# Substitutions in an antibody Fv against a stress-response A/B barrel protein

The target is a bacterial stress-response A/B barrel domain-containing protein.

Target sequence: MMKEYIFLFALLLAGHNGFAQKATLAPGAIIHQVFFWLEHPDAMEDKAALKEGLETLNGISEVEMLVLGEPASTMVREVVVSDWDVSEIMFFGSVEDQDIYQNHPLHQAFIKEYGQLWNKVVVFDICVD

Starting Fv, with VH and VL each numbered sequentially: VH: QVQLVQSGAEVKKPGASVKVSCKASGYTFTDQFLNWVRQAPGQGLEWMGDINPYNGKTQYDKKFQGRVTMTRDTSISTAYMELSRLRSDDTAVYYCARIVYGPDHRGTMDVWGQGTTVTVSS VL: DIQMTQSPSFLSASVGDRVTITCRASQGINYFLAWYQQKPEKAPKRLIYAASSLQSGVPSRFSGSGSGTEFTLTISSLQPEDFATYYCQQTWSSLWTFGQGTKLEIK

A model of the two together, with the target as the first chain:
Amino acid sequence: MMKEYIFLFALLLAGHNGFAQKATLAPGAIIHQVFFWLEHPDAMEDKAALKEGLETLNGISEVEMLVLGEPASTMVREVVVSDWDVSEIMFFGSVEDQDIYQNHPLHQAFIKEYGQLWNKVVVFDICVD
Amino acid sequence: QVQLVQSGAEVKKPGASVKVSCKASGYTFTDQFLNWVRQAPGQGLEWMGDINPYNGKTQYDKKFQGRVTMTRDTSISTAYMELSRLRSDDTAVYYCARIVYGPDHRGTMDVWGQGTTVTVSS
Amino acid sequence: DIQMTQSPSFLSASVGDRVTITCRASQGINYFLAWYQQKPEKAPKRLIYAASSLQSGVPSRFSGSGSGTEFTLTISSLQPEDFATYYCQQTWSSLWTFGQGTKLEIK
């Protein structure tokens, strides 16, 4: 909830200045990008369950924003990786905040409870300039 | 630096109960799950159950359901395993171990206590 | 419950030998398997997680492979400190199970 309002709030404010809608992230912030391949990619219930489990991670105060997604219906191109099933994009104020998140008991419980839904995960961590 | 230190050896009679303690140090006790694994003489490892020290929630293997109770005291960073109605085949070394969950491997045990020998004999 | 079966139960080998220990799961567990080393009167130590990922600080002569139902631990050139008992553990289900162990003895 708060994650969506942060992006929507920034979009509304930027719209007054004639520009959508740019996220304002301080240098040193972390964008934590996770892409999941489901064990059963065609099971709509499993996809919904993974997204429900990921939403519980909003209970961790260091998570400044959470955005969930699926592969976009953009044009097929060789450089577009689109064989994953669910994406998790998280924002942290620092590496230290991400470390707290990674060790948080809610994060550990999420993996214990939902980990059987995926068979592969890829992570990109970006430090904002 | 991370350590799990267990209570000392116990000798019990059949029908009694035993309570083994596991004191954690070098990390935030409530951040990681703990579990208990036993090993009978000359035998392999047998998983008994786990506890989430954050909220006290437990999960037990069905072999021990009804006889095992796992608890913790967060004020002294200590987990406990109590096994009741002991029988001679409960003679074993009992280990506590910290669980590390990761999205690429789920749960594995990275730090183990030194073990507690429990002998059940008449 | 997921049954884990190791073979062989006992293995006798010499320093410098290459050894292979196998572990079979009663159902598919993808790559969610760990290997542990246990020396006499000591607690187990994690060697490998996710079937093939080497734990930091573990010598590179140890390697793991496999997926689905069949997994292998390989020690490429045995050292004196490698004589121990080895266990696999499935990490697929939160109701964890271990293989029965493989005791590796000096020949």

All structures and binding outcomes here are predictions from computed models of the target and binder together, and none is measured.

## VH G102V + VH R106V

Combining G102V + R106V in CDR-H3 is predicted to destabilize the complex severely relative to the starting design, which is the first parent. In that parent, VH R106 lies against target G115 and Q116 and hydrogen-bonds to the backbone of target G115 and W118, while VH G102 only grazes target I111.

The new design has no reliable modelled pose. Valine lacks both the reach and the side-chain donors of arginine, so losing those backbone bonds is a plausible cause, although the two substitutions cannot be separated. Neither is kept.

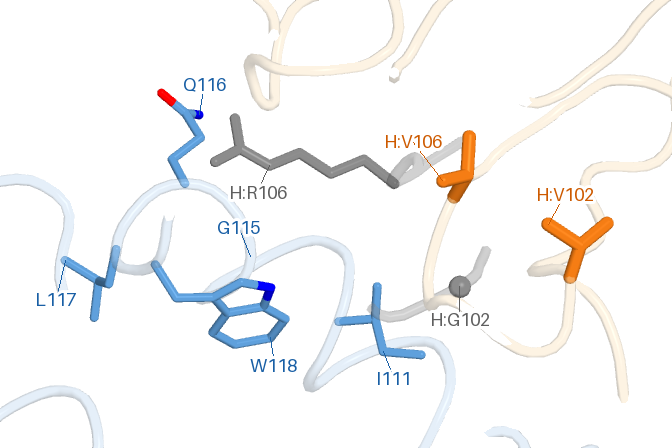
VH G102V + R106V beside target I111, G115, Q116 and W118, with old side chains in gray, new ones in orange and target residues in blue. Dashes in these pictures mark polar contacts in a single prediction; only those that persist from model to model count as bonds in the text.

## VL Y31H

With Y31H in CDR-L1, predicted binding is essentially unchanged. VL Y31 rests on N119, in a target strand, and forms a hydrogen bond to its backbone. The shorter histidine makes only marginal contact with that residue. Since this loss costs so little, the tyrosine's interaction is probably a minor part of the interface. The parent keeps VL Y31.

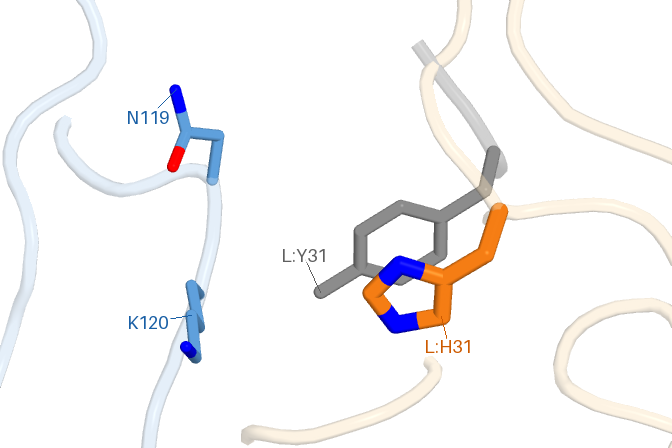
VL Y31H next to target N119 and K120.

## VH Y54N + VH D104P

The design carrying Y54N in CDR-H2 and D104P in CDR-H3 is predicted to bind much more weakly. In the parent, the ring of VH Y54 sits against P105 in a helical part of the target, and VH D104 is at the fringe of target V121.

The substituted Fv cannot be placed on the target with confidence. Asparagine would offer the proline far less nonpolar surface, and a proline at VH 104 could restrict the shape of CDR-H3. Either or both may be responsible, and the parent stays as it is.

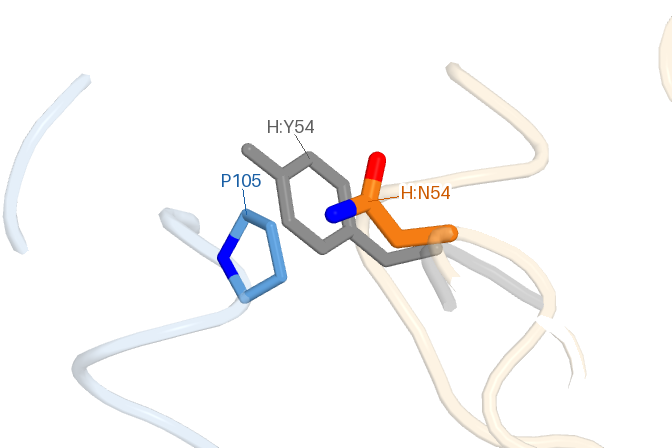
VH Y54N near target P105, with the variant laid onto the parent's pose.

## VH F33I

F33I in CDR-H1 is expected to reduce affinity. VH F33 spans target Q108, A109 and K112 on a helical surface, whereas the isoleucine design gives no dependable pose from which to read contacts. Isoleucine is also hydrophobic, which suggests that shape matters here: a broad, flat ring can cover the alanine and the aliphatic parts of its neighbours better than a compact, branched side chain. VH F33 is retained.

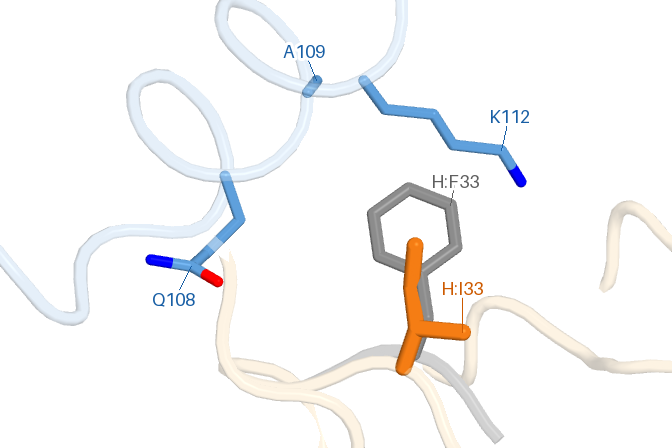
VH F33I facing target Q108, A109 and K112.

## VH D31N + VH N52F

With D31N in CDR-H1 and N52F in CDR-H2, the modelled interface improves greatly. VH D31 only brushes target N103, P105 and Q108, and VH N52 has no consistent partner. Now VH N31 hydrogen-bonds to the backbone of target N103 and contacts P105, while VH F52 covers target P105 and A109. The unchanged VH Q32 also settles against target Q108.

Both changes make chemical sense. Unlike aspartate, asparagine can donate a side-chain hydrogen bond, and phenylalanine suits a nonpolar patch of proline and alanine. How the gain divides between them is unknown. This design becomes the parent.

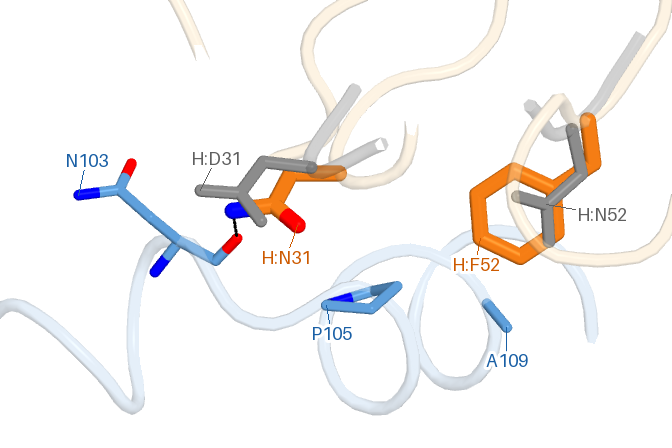
VH D31N + N52F with target N103, P105 and A109.

## VH F33D + VH V100Y

Adding F33D in CDR-H1 and V100Y in CDR-H3 to the new parent is predicted to destabilize the complex. VH D33 still touches target K112 and forms a salt bridge with it, but gives up the phenylalanine's contacts with target Q108 and A109. VH Y100 lies against target Q108, which the valine hardly reaches.

The new interactions apparently fail to repay the loss of the ring, perhaps because target K112 already has an acidic partner in VH D50. That reading agrees with VH F33I, though V100Y may share the blame. Both substitutions are dropped.

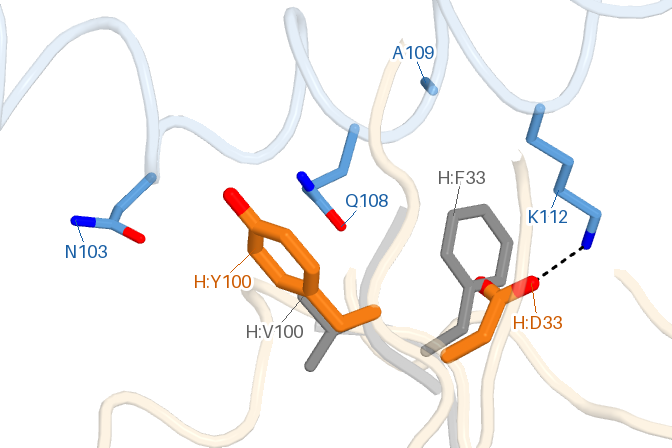
VH F33D + V100Y among target N103, Q108, A109 and K112.

## VH Y101K + VL F32Y

Together, VH Y101K in CDR-H3 and VL F32Y in CDR-L1 are expected to reduce affinity sharply. VH Y101 lies along target Q108, I111 and K112 and uses its backbone to hydrogen-bond to Q108. VL F32 contacts target N119.

No trustworthy pose emerges for this design. Lysine removes an aromatic surface and brings positive charge close to target K112, which is a likely source of trouble, but an effect of the added hydroxyl at VL 32 cannot be excluded. The parent is unchanged.

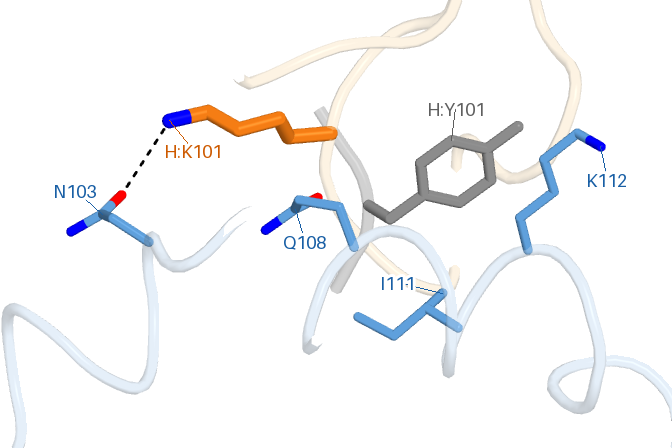
VH Y101K beside target N103, Q108, I111 and K112.

## VH Q32F

The design with Q32F in CDR-H1 is predicted to bind more tightly. VH Q32 contacts target Q108, and phenylalanine preserves that contact while extending to target N103. As the only substitution, it accounts for the gain. Although both partners are polar, their flat amides and methylene groups can lie against a ring, which probably offers a broader, less flexible surface than glutamine. VH F32 is carried forward in the new parent.

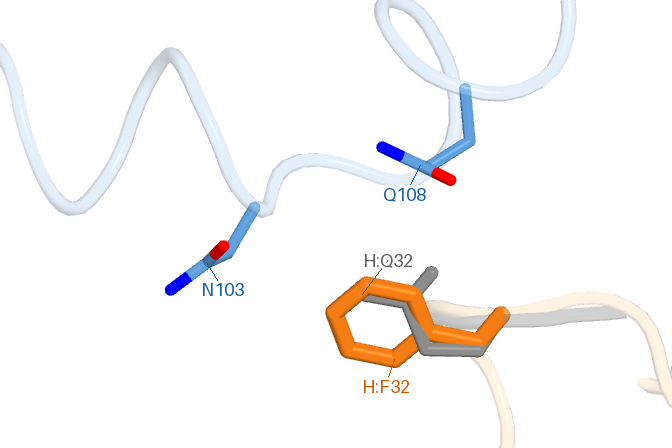
VH Q32F with target N103 and Q108.

## VH Y54H + VH D104L

When Y54H in CDR-H2 is paired with D104L in CDR-H3, the modelled interface deteriorates markedly. Histidine still sits on target P105, as tyrosine does, and leucine is as peripheral to target V121 as aspartate. Elsewhere, VH F32 loses its contact with target N103.

These modest differences do not explain so large a decline. As with VH Y54N + D104P, the two positions change together, so it remains unclear which is sensitive. The parent keeps VH Y54 and D104.

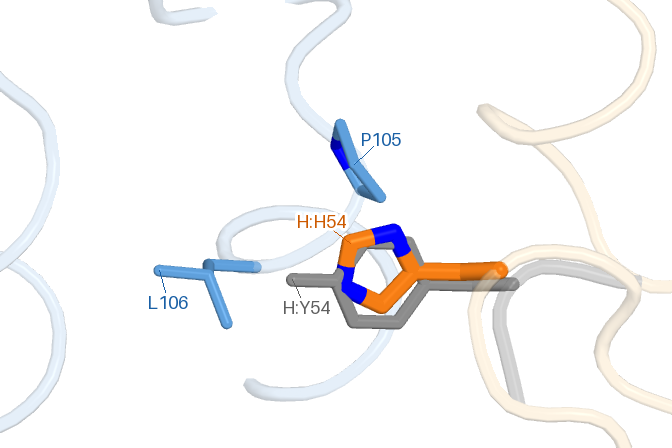
VH Y54H near target P105 and L106.

## VH R106W

On its own, R106W in CDR-H3 is predicted to weaken binding. Tryptophan maintains contact with target G115 and Q116, adds I111 and K112, and hydrogen-bonds to the backbone of I111. However, the arginine's bonds to the backbone of target G115 and W118 disappear.

Backbone carbonyls near the end of a helix are good partners for a positively charged donor, and the wider contact of tryptophan seems not to replace that match. VH R106 stays.

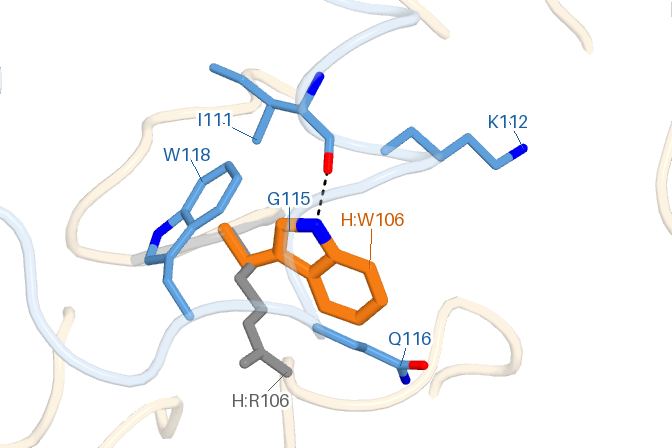
VH R106W against target I111, K112, G115, Q116 and W118.

## VL N30Y

N30Y in CDR-L1 leaves the expected affinity about where it is. VL N30 scarcely reaches target N119, whereas tyrosine contacts and hydrogen-bonds to both N119 and the target loop residue E39. VL W92 also gains contact with target N119.

The added contacts bring no clear benefit, possibly because hydrogen bonds at an exposed edge mostly replace bonds to water. The substitution is not adopted.

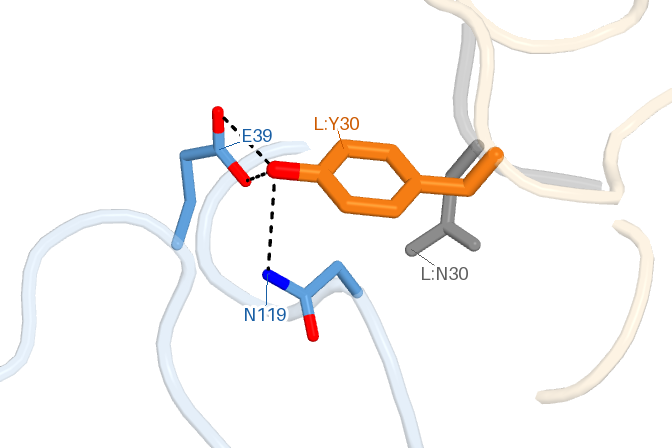
VL N30Y beside target E39 and N119.

## VH N31F

N31F in CDR-H1 is predicted to destabilize the complex strongly. In the parent, VH N31 touches target N103 and P105 and hydrogen-bonds to the N103 backbone. Phenylalanine holds only the P105 contact. Its neighbour VH F32 also loses target Q108, although VH P103 gains target I111.

Alongside the earlier aspartate, this suggests that VH 31 is best served by a small, neutral hydrogen-bond donor. A bulky ring cannot make that bond and may disturb the adjacent residue. VH N31 remains in the parent.

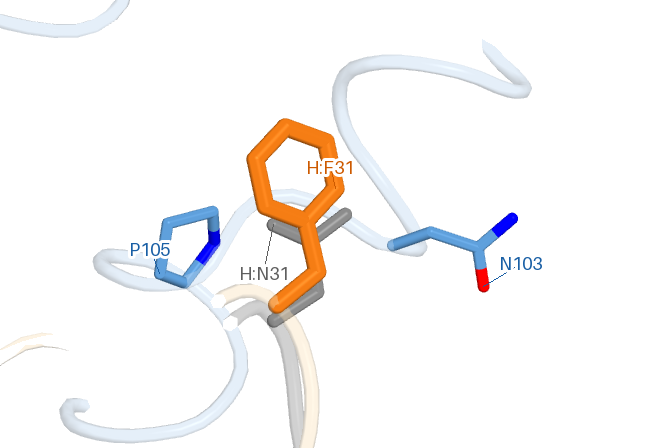
VH N31F with target N103 and P105.

## VL W92H

The design with W92H in CDR-L3 is predicted to bind about as well as the parent. VL W92 leans on target E39, while the smaller histidine makes no persistent contact with the target. As with VL Y31H, a light-chain contact appears dispensable. With no gain to carry forward, the parent keeps VL W92.

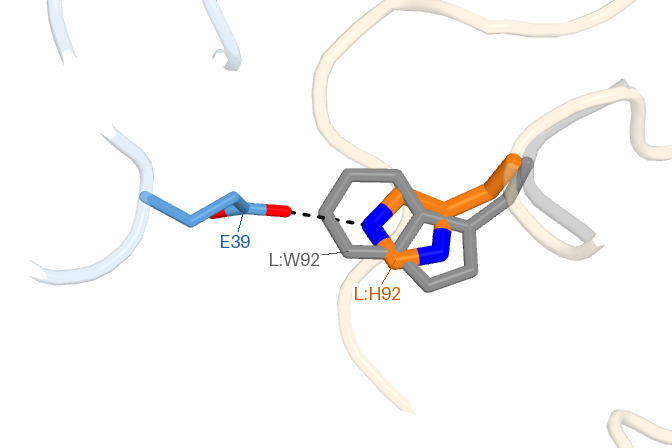
VL W92H near target E39.

## VH G102Y + VH P103I

The CDR-H3 pair G102Y + P103I is expected to enhance affinity. Despite its size, VH Y102 only skims target I111, just as glycine does. VH I103 preserves the proline's contacts with target W118 and V121, along with the hydrogen bond from its own backbone to W118, and also reaches F36 in a target strand.

The contacts point to isoleucine filling this hydrophobic patch more fully. However, replacing glycine and proline can also alter the loop's flexibility, so the gain belongs to the pair. Both enter the new parent.

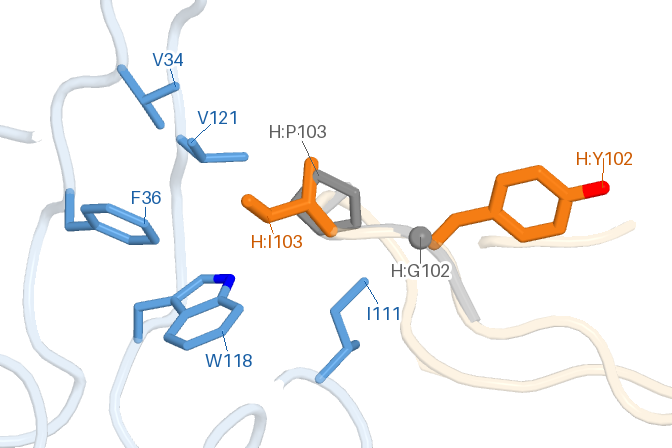
VH G102Y + P103I with target V34, F36, I111, W118 and V121.

## VH T30G

After T30G in CDR-H1, the modelled interface is neither clearly better nor worse. Threonine and glycine both make only glancing contact with target P105, so this side chain seems to contribute little. VH T30 is kept.

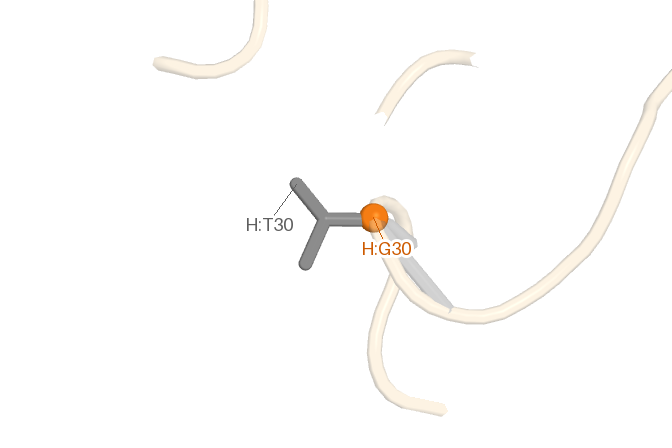
VH T30G, with no target residue close enough to be drawn.

## VH D31N + Q32F + N52F + G102Y + P103I

The best design overall carries these VH substitutions with an unchanged VL, and is predicted to bind much more tightly than the starting Fv. Its interface is modelled with confidence.

Final sequence: VH: QVQLVQSGAEVKKPGASVKVSCKASGYTFTNFFLNWVRQAPGQGLEWMGDIFPYNGKTQYDKKFQGRVTMTRDTSISTAYMELSRLRSDDTAVYYCARIVYYIDHRGTMDVWGQGTTVTVSS VL: DIQMTQSPSFLSASVGDRVTITCRASQGINYFLAWYQQKPEKAPKRLIYAASSLQSGVPSRFSGSGSGTEFTLTISSLQPEDFATYYCQQTWSSLWTFGQGTKLEIK

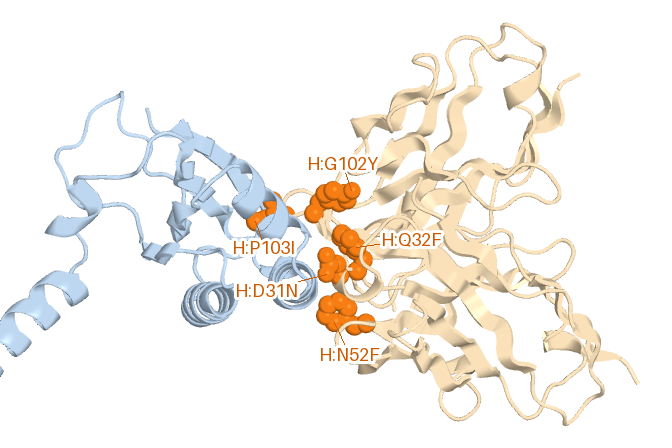
The whole final complex, with the target in pale blue, the binder in pale orange and side chains that differ from the start as orange spheres.

## What the target wants from a binder

The predictions favor an interface carried by VH, with aromatic rings covering the helical surface from target N103 to K112. VH F32, F33, F52, Y54 and Y101 supply that cover. Next to it, the hydrophobic patch of target F36, W118 and V121 accommodates an aliphatic side chain, VH I103, which is favored in combination with VH Y102.

Among polar groups, the models favor VH donors that meet the target backbone: a small amide at VH 31 for target N103, and arginine at VH 106 for target G115. VH D50 forms a salt bridge with target K112 in both the starting and final models, though no substitution tests its importance.

The predictions argue against replacing the ring at VH 33 with a branched side chain, or the donors at VH 31 and 106 with bulky aromatics. Charges at VH 33 or 101 and changes at VH 54 and 104 also fare poorly, although that evidence comes only from paired substitutions. The contacts gained or lost around target E39 and N119 through VL 30, 31 and 92 make little difference to predicted affinity, so extra contacts alone are a poor reason to keep a substitution.